Biochemist: One arginine on the target, the ribonuclease VapC, draws three aspartates and a phenylalanine from the starting minibinder. Here are both chains.

Target: MKRYMLDTDTSSYIIRKRPESVRSRFGKLDSGQLCLSVVSEAELLYGVKAKGSPRALASTVADFLRRLTVLDWSRAAAQHYADIRAKLESAGTPIGNMDLMIAAHARSAGAVLVTNNEKHFRRVEGLKVENWA

Starting binder: SLEERRRIILEFIDFSAEFLAERNPELAEQLRELKRRVEAGEGSLVRLANEAWYIAMTQTSDEDWDELVARSEPTGIVDDALDVLFDLWDEAAQ

The predicted pose of the binder on its target:
Amino acid sequence: MKRYMLDTDTSSYIIRKRPESVRSRFGKLDSGQLCLSVVSEAELLYGVKAKGSPRALASTVADFLRRLTVLDWSRAAAQHYADIRAKLESAGTPIGNMDLMIAAHARSAGAVLVTNNEKHFRRVEGLKVENWA
Amino acid sequence: SLEERRRIILEFIDFSAEFLAERNPELAEQLRELKRRVEAGEGSLVRLANEAWYIAMTQTSDEDWDELVARSEPTGIVDDALDVLFDLWDEAAQ
């Protein structure tokens, strides 16, 4: 069963805009096929705090998180992180730290990374990337 | 515009109150009171909109909330209200 990992920006977009293209794909997927890195969860939770923790926003984010599987960042992800970081730095094409952790997580999990920022993630060898926007 | 945002929030409140009228009359009445306050321009729109969303989403069962969202799809009012809330949250955080 193919698993899809949403990056943070895609998750934020889904939470706010609820686009039909995403709803259609969700309807076709088993709930176990959608996942999120705990790194993205941390960033979404921080986003709630940064806005003063309005009850409505906190609840909306919690509802989103409840509907998918949040994966712990693993020791396997750490091996992929080291490999990816070393290769990208050697090539002179680094990506941001949080993107690097998410890319490592997706690749270690054998997941397709769903992102609106393909340019950054295309730099990661062996990572399958889709844009659902 | 502020007027368009108020209209969207009012429409969301009406839709939610009508949905809840037989399912949870107490929550429906709370929403109707919020509607009156929004119409009167009382308090801040962000606070009233927060409260309306919180009531509809969290004080109902998951089944009721999911059904409310499903019934809203032809008009998109739930999506529109959430988009307004995000704008209001961003502005309030500045």

How do they meet?

Structural biologist: Every structure and binding effect here is a computed prediction, not an experimental finding. That arginine is Arg16, which pairs with the binder's Asp83, Asp87 and Asp90 on helix 5. Nearby, binder Phe86 and Trp89 cover target Leu57. Helix 3 lies along target residues 55 to 63, and helix 4 offers acids to target Arg66 and Arg67.

Biochemist: Each candidate modifies the incumbent, the best binder so far. What about Asp66→Trp with Leu82→Glu?

Structural biologist: It ranks far worse, with no reliable docking arrangement. Asp66, on helix 4, gives up the charge that pairs with target Arg67, while helix 5 gets an acid where Leu82 rests on target Thr60. Either could be responsible. The starting binder stays.

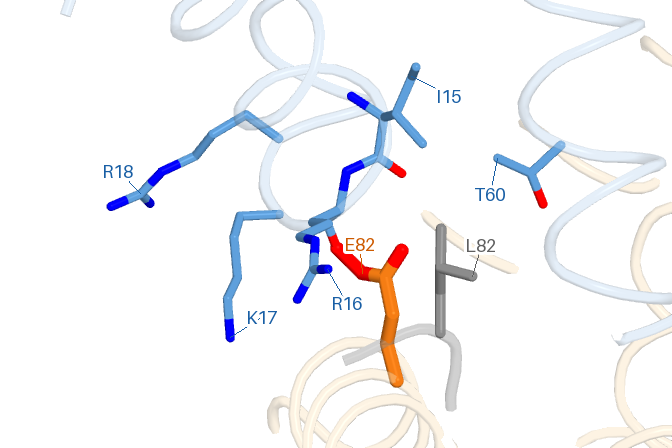
Leu82→Glu near target Arg16, Arg18 and Thr60, with the old side chain gray, the new one orange and target residues blue. Dashes in these pictures mark polar contacts in a single prediction; the discussion ignores those that don't recur across predictions.

Biochemist: And Phe15→Tyr with Met57→Leu?

Structural biologist: This outperforms the start in silico and becomes the incumbent. Position 15, on helix 1, has no lasting target contact either way, and Leu57, on helix 3, meets target Ser59, Thr60 and Asp63 just as methionine does. Elsewhere, binder Tyr54 adds packing on target Ala56 and Ser59, and Ala93 reaches target Lys51, though other contacts lapse. Neither replacement clearly explains the gain.

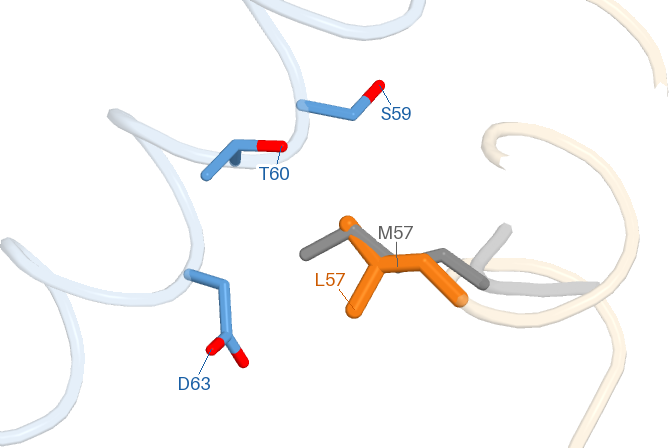
Met57→Leu beside target Ser59, Thr60 and Asp63.

Biochemist: How does Leu57→Met with Trp89→Tyr fare?

Structural biologist: By the score it is far inferior, and it cannot be placed with confidence, so the incumbent holds. Methionine already fits in the starting binder, which casts suspicion on Tyr89. Trp89, on helix 5, spreads over target Pro54, Ala56 and Leu57, and a smaller, more polar ring may cover that nonpolar patch poorly.

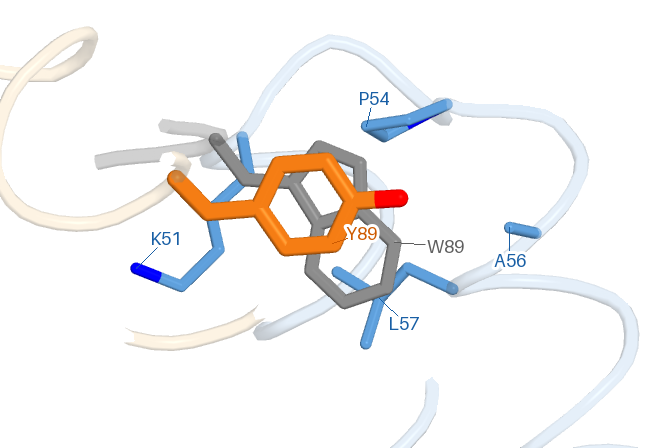
Trp89→Tyr by target Lys51, Pro54, Ala56 and Leu57.

Biochemist: What of Leu82→Asp with Ala93→Leu?

Structural biologist: It ranks far worse and is dropped, again without a dependable bound model. In the incumbent, Leu82 lies against target Arg16 and Arg18, and Ala93 against target Lys51. An acid near arginines sounds attractive, but their long side chains also offer packing surface, which aspartate may use badly. Leucine could also crowd Lys51.

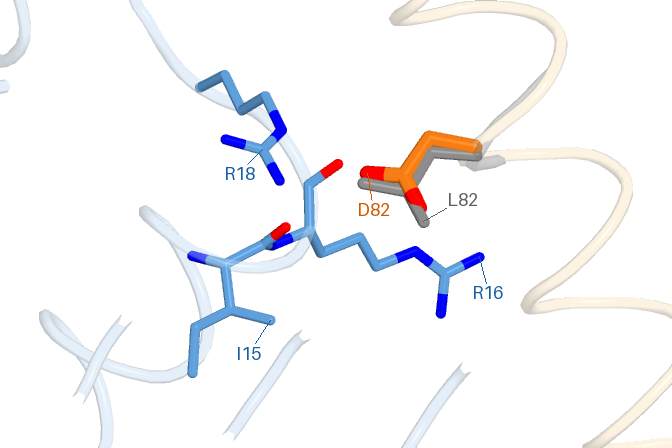
Leu82→Asp, overlaid on the earlier design's pose, near target Ile15, Arg16 and Arg18.

Biochemist: Next, Glu73→Asp with Phe86→Tyr?

Structural biologist: The two designs rank about level, and the incumbent remains. Asp73, on helix 4, finds a salt bridge to target Arg23 but, like glutamate, sits near the negative charge of target Glu20. Tyr86 keeps phenylalanine's contacts with target Arg16, Lys51 and Leu57, so its hydroxyl seems tolerated.

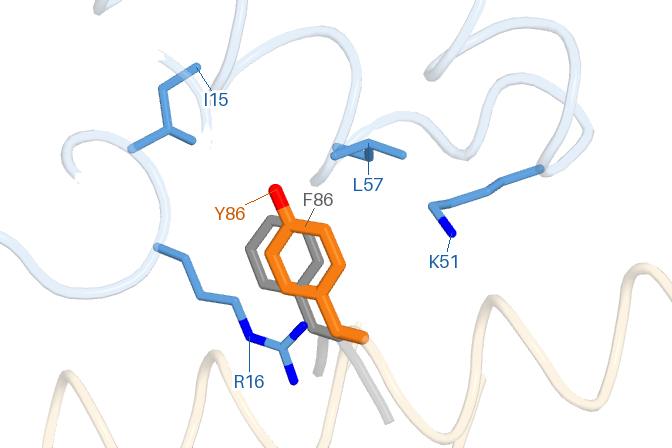
Phe86→Tyr among target Ile15, Arg16, Lys51 and Leu57.

Biochemist: And Asn50→Asp with Leu57→Met?

Structural biologist: This ranks better, and both are carried forward. Asn50, on helix 3, simply rests on target Ala56. Asp50 also touches target Pro54 and hydrogen-bonds to the backbone of Arg55 and Ala56. A carboxylate suits exposed backbone NH groups near the start of a helix. Met57 keeps the same neighbours as leucine, so Asp50 is the likelier contributor, though it is not isolated.

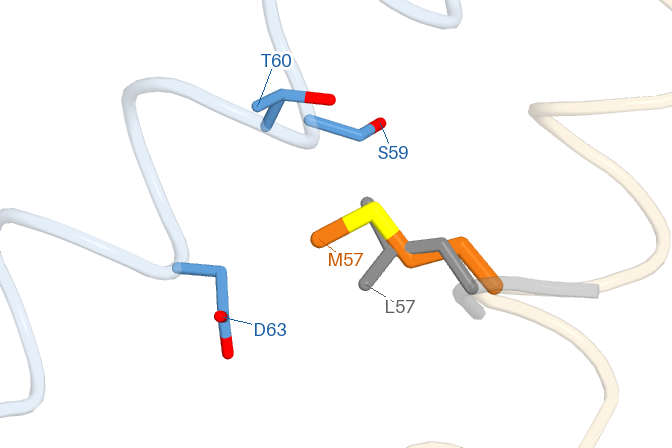
Leu57→Met beside target Ser59, Thr60 and Asp63.

Biochemist: What happens with Glu73→Lys and Asp87→Ala?

Structural biologist: The candidate is superior by the score and takes over. Lys73 turns a like-charge encounter with target Glu20 into a salt bridge, a plausible source of the gain. Ala87 gives up the bridge to target Arg16, which appears dispensable in this pairing. Binder Trp53 also shifts, losing its hydrogen bond to target Thr60 and meeting the loop residue Pro19.

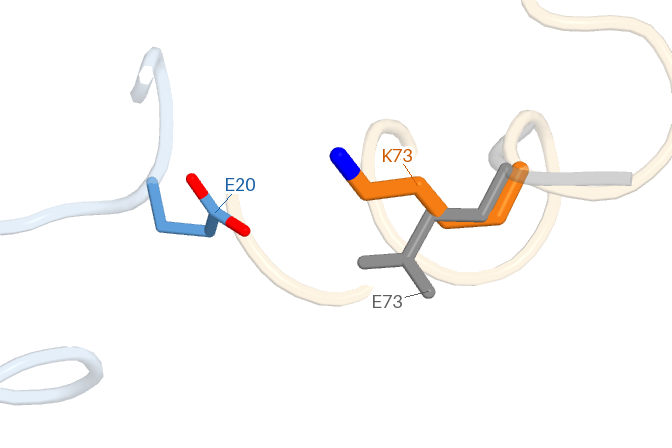
Glu73→Lys next to target Glu20, with the old binder overlaid on the new pose.

Biochemist: How about Trp53→Ala with Thr58→Ala, both on helix 3?

Structural biologist: It underperforms badly in silico and is set aside. Trp53 spans target Pro19 and Ala56, whereas alanine only grazes Ala56. Position 58 just brushes target Ser59 in either form, so losing the large ring is the more probable cause. Binder Tyr54 also loses its hydrogen bond to target Arg55.

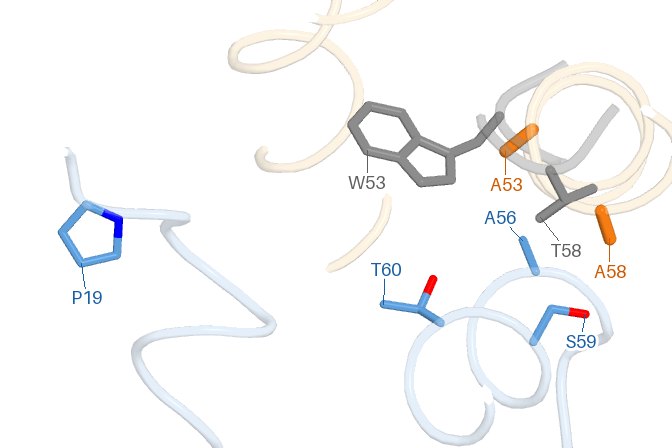
Trp53→Ala and Thr58→Ala facing target Pro19, Ala56, Ser59 and Thr60.

Biochemist: And Leu82→Phe with Ala87→Asp?

Structural biologist: That ranks far worse, so neither is kept. Leu82 now touches target Arg16 and Pro19, but phenylalanine retains only Arg16, and the restored Asp87 fails to recover its salt bridge. Binder Trp65 loses its hydrogen bond to the Pro19 backbone, suggesting a poorer fit around that loop.

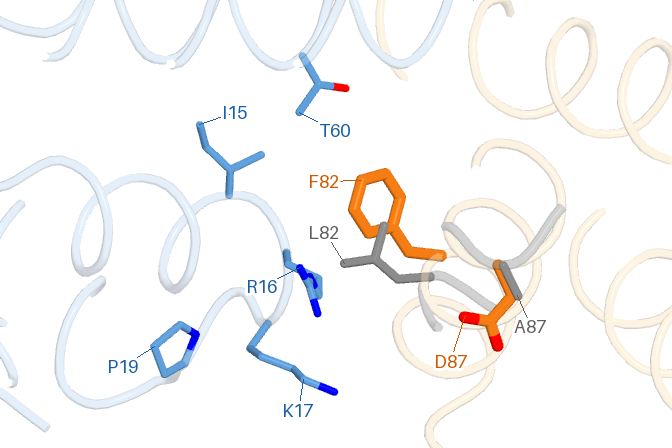
Leu82→Phe and Ala87→Asp near target Arg16, Lys17 and Pro19.

Biochemist: What about Asp66→Glu with Ala93→Ile?

Structural biologist: The result is far inferior by the score, leaving the incumbent in place. Asp66 hydrogen-bonds to both the backbone and side chain of target Ser21, and lies against Ser24. Glutamate loses all that and merely skims target Arg67. Ile93 still meets target Lys51, so I suspect the longer acid: its charge is the same, but hydrogen bonds need the right reach.

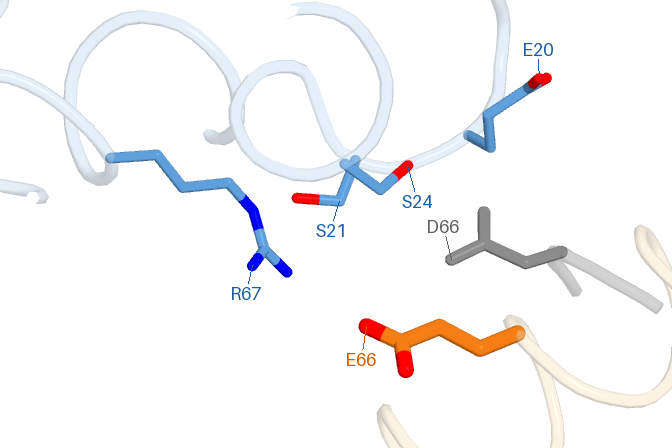
Asp66→Glu near target Glu20, Ser21, Ser24 and Arg67.

Biochemist: Then Asp62→Trp with Phe86→Met?

Structural biologist: This ranks far worse and is discarded. Asp62, on helix 4, touches target Ser21 and pairs with Arg67. Tryptophan lies against target Arg18, Asp63 and Arg67 but cannot form a salt bridge. Of Phe86's partners, target Ile15, Arg16, Lys51 and Leu57, methionine keeps only Lys51. The binder shifts position, and either replacement could be to blame.

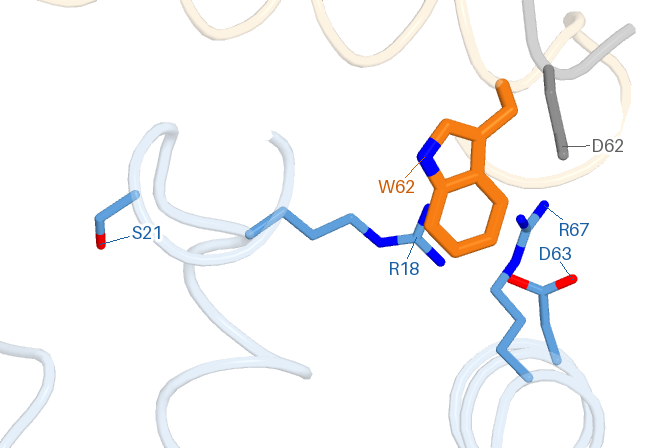
Asp62→Trp among target Arg18, Ser21, Asp63 and Arg67.

Biochemist: And Asp50→Phe with Lys73→Tyr?

Structural biologist: In silico it underperforms by a wide margin, with no trustworthy placement, and the incumbent stands. Phenylalanine's ring cannot reproduce Asp50's hydrogen bonds to the backbone of target Arg55 and Ala56, and tyrosine lacks the charge to pair with target Glu20. Two polar anchors go together, so their costs are inseparable.

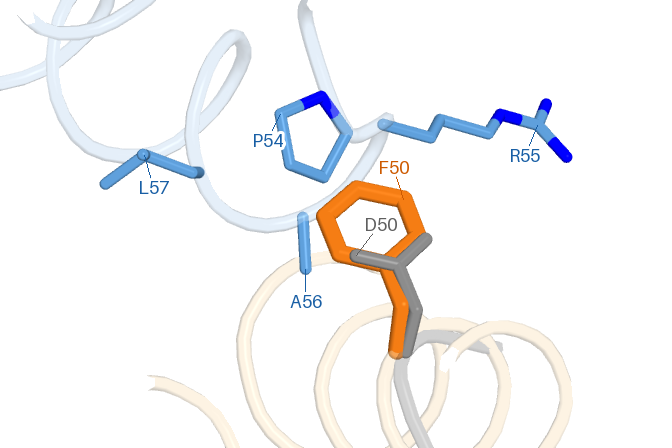
Asp50→Phe, overlaid on the earlier design's pose, by target Pro54, Arg55, Ala56 and Leu57.

Biochemist: What does Tyr54→Phe with Met57→Phe do?

Structural biologist: It ranks far worse and is not adopted. Phe54 still lies on target Arg55, Ala56 and Ser59 but, lacking the hydroxyl, loses the hydrogen bond to Arg55. Phe57 touches target Asp63 as well as Thr60, yet binder Asp66 lets go of target Ser21. The missing hydroxyl and the bulkier ring at 57 may both matter.

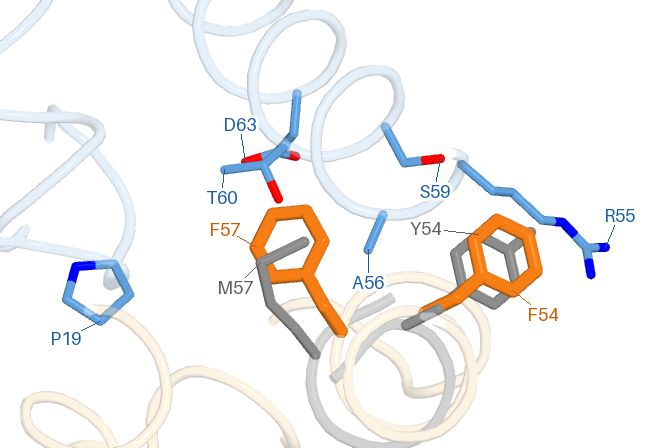
Tyr54→Phe and Met57→Phe along target Arg55, Ala56, Ser59, Thr60 and Asp63.

Biochemist: How about Trp53→Ala with Leu82→Trp?

Structural biologist: It is inferior by the score, so the incumbent continues. Ala53 again loses target Pro19 and hardly reaches Ala56. Trp82 covers target Pro19 and Thr60 and hydrogen-bonds to the backbone of Ile15 and Arg16. The drop is milder than with Ala53 and Ala58, so the new ring may partly compensate.

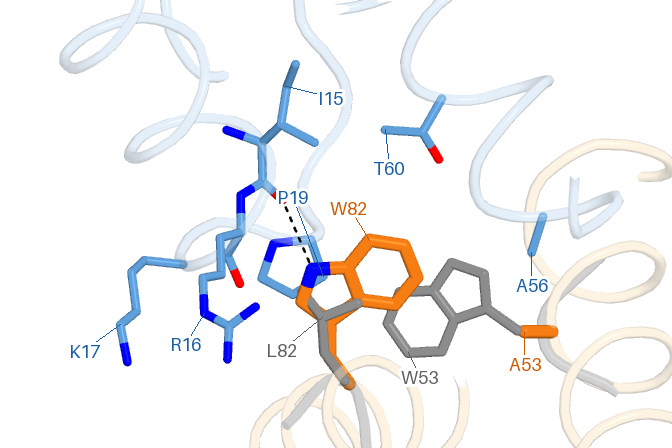
Leu82→Trp and Trp53→Ala around target Ile15, Arg16, Pro19, Ala56 and Thr60.

Biochemist: And Val78→Met with Leu82→Phe, both on helix 5?

Structural biologist: The pair underperforms heavily in silico and is rejected. Val78 and Leu82 both touch target Pro19. Met78 finds no stable partner, and Phe82 rests on target Arg16 and Thr60 instead. Binder Trp53 and Trp65 lose Pro19 too, so the larger side chains seem to disturb a close fit.

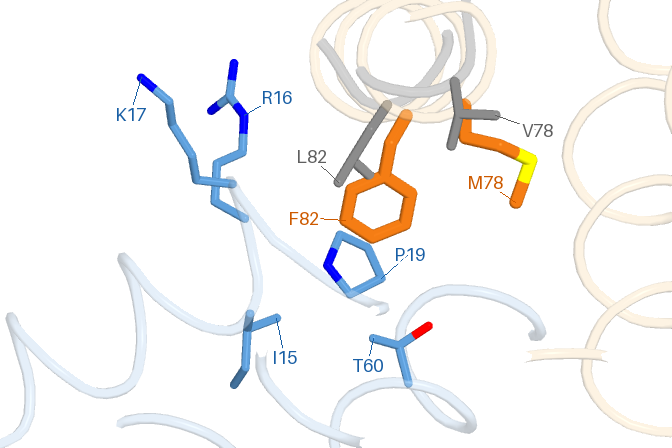
Leu82→Phe and Val78→Met near target Arg16, Pro19 and Thr60.

Biochemist: What about Lys73→Arg with Leu82→Phe?

Structural biologist: It ranks far worse, and the incumbent survives. Arginine keeps the positive charge but loses the bridge to target Glu20 and ends up near the like-charged Arg23. Phe82 meets target Arg16, Arg18 and Thr60, and the binder moves. Every Phe82 candidate loses that position's Pro19 contact, which implicates it, although it never appears alone.

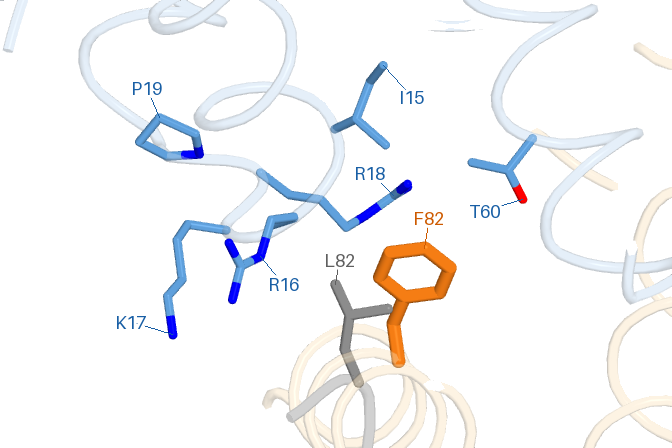
Leu82→Phe among target Arg16, Arg18, Pro19 and Thr60.

Biochemist: Which design comes out on top?

Structural biologist: The one carrying Phe15→Tyr, Asn50→Asp, Glu73→Lys and Asp87→Ala, with methionine back at 57. It ranks far better than the start, and its predicted interface is confident.

Final binder: SLEERRRIILEFIDYSAEFLAERNPELAEQLRELKRRVEAGEGSLVRLADEAWYIAMTQTSDEDWDELVARSKPTGIVDDALDVLFALWDEAAQ

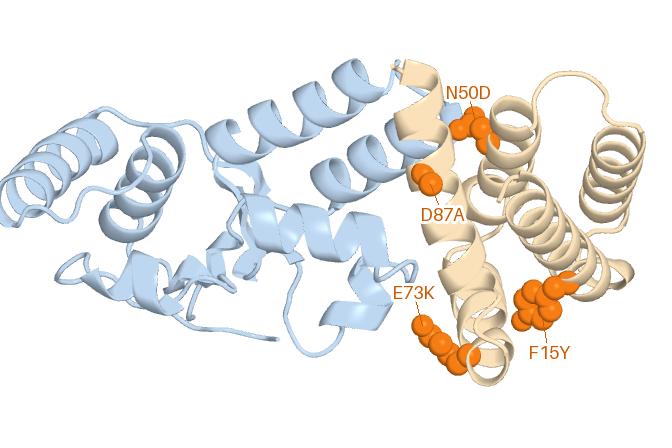
The final complex, with the target pale blue, the binder pale orange and side chains that differ from the start as orange spheres.

Biochemist: So what does this target want from a binder?

Structural biologist: The predictions favor a snug nonpolar surround for target Pro19, made by binder Trp53, Val69, Val78 and Leu82. They also favor aromatic cover for target Leu57, with phenylalanine or tyrosine at binder position 86 and tryptophan at 89. Methionine or leucine serves at 57, and alanine suffices at 87 and 93.

The favored polar contacts are precise. Binder Asp50 meets the backbone of target Arg55 and Ala56, Tyr54 bonds to Arg55, Trp65 to the Pro19 backbone, and the short Asp66 to Ser21. Binder Lys73 pairs with target Glu20, while Asp62, Asp83 and Asp90 pair with Arg67, Lys17 and Lys51 respectively.

The models argue against acids or phenylalanine at 82, smaller side chains at 53 or 89, and rings in place of the anchoring aspartates. Even glutamate at 66 or arginine at 73 looks risky. Since replacements come in pairs, each individual preference remains an inference.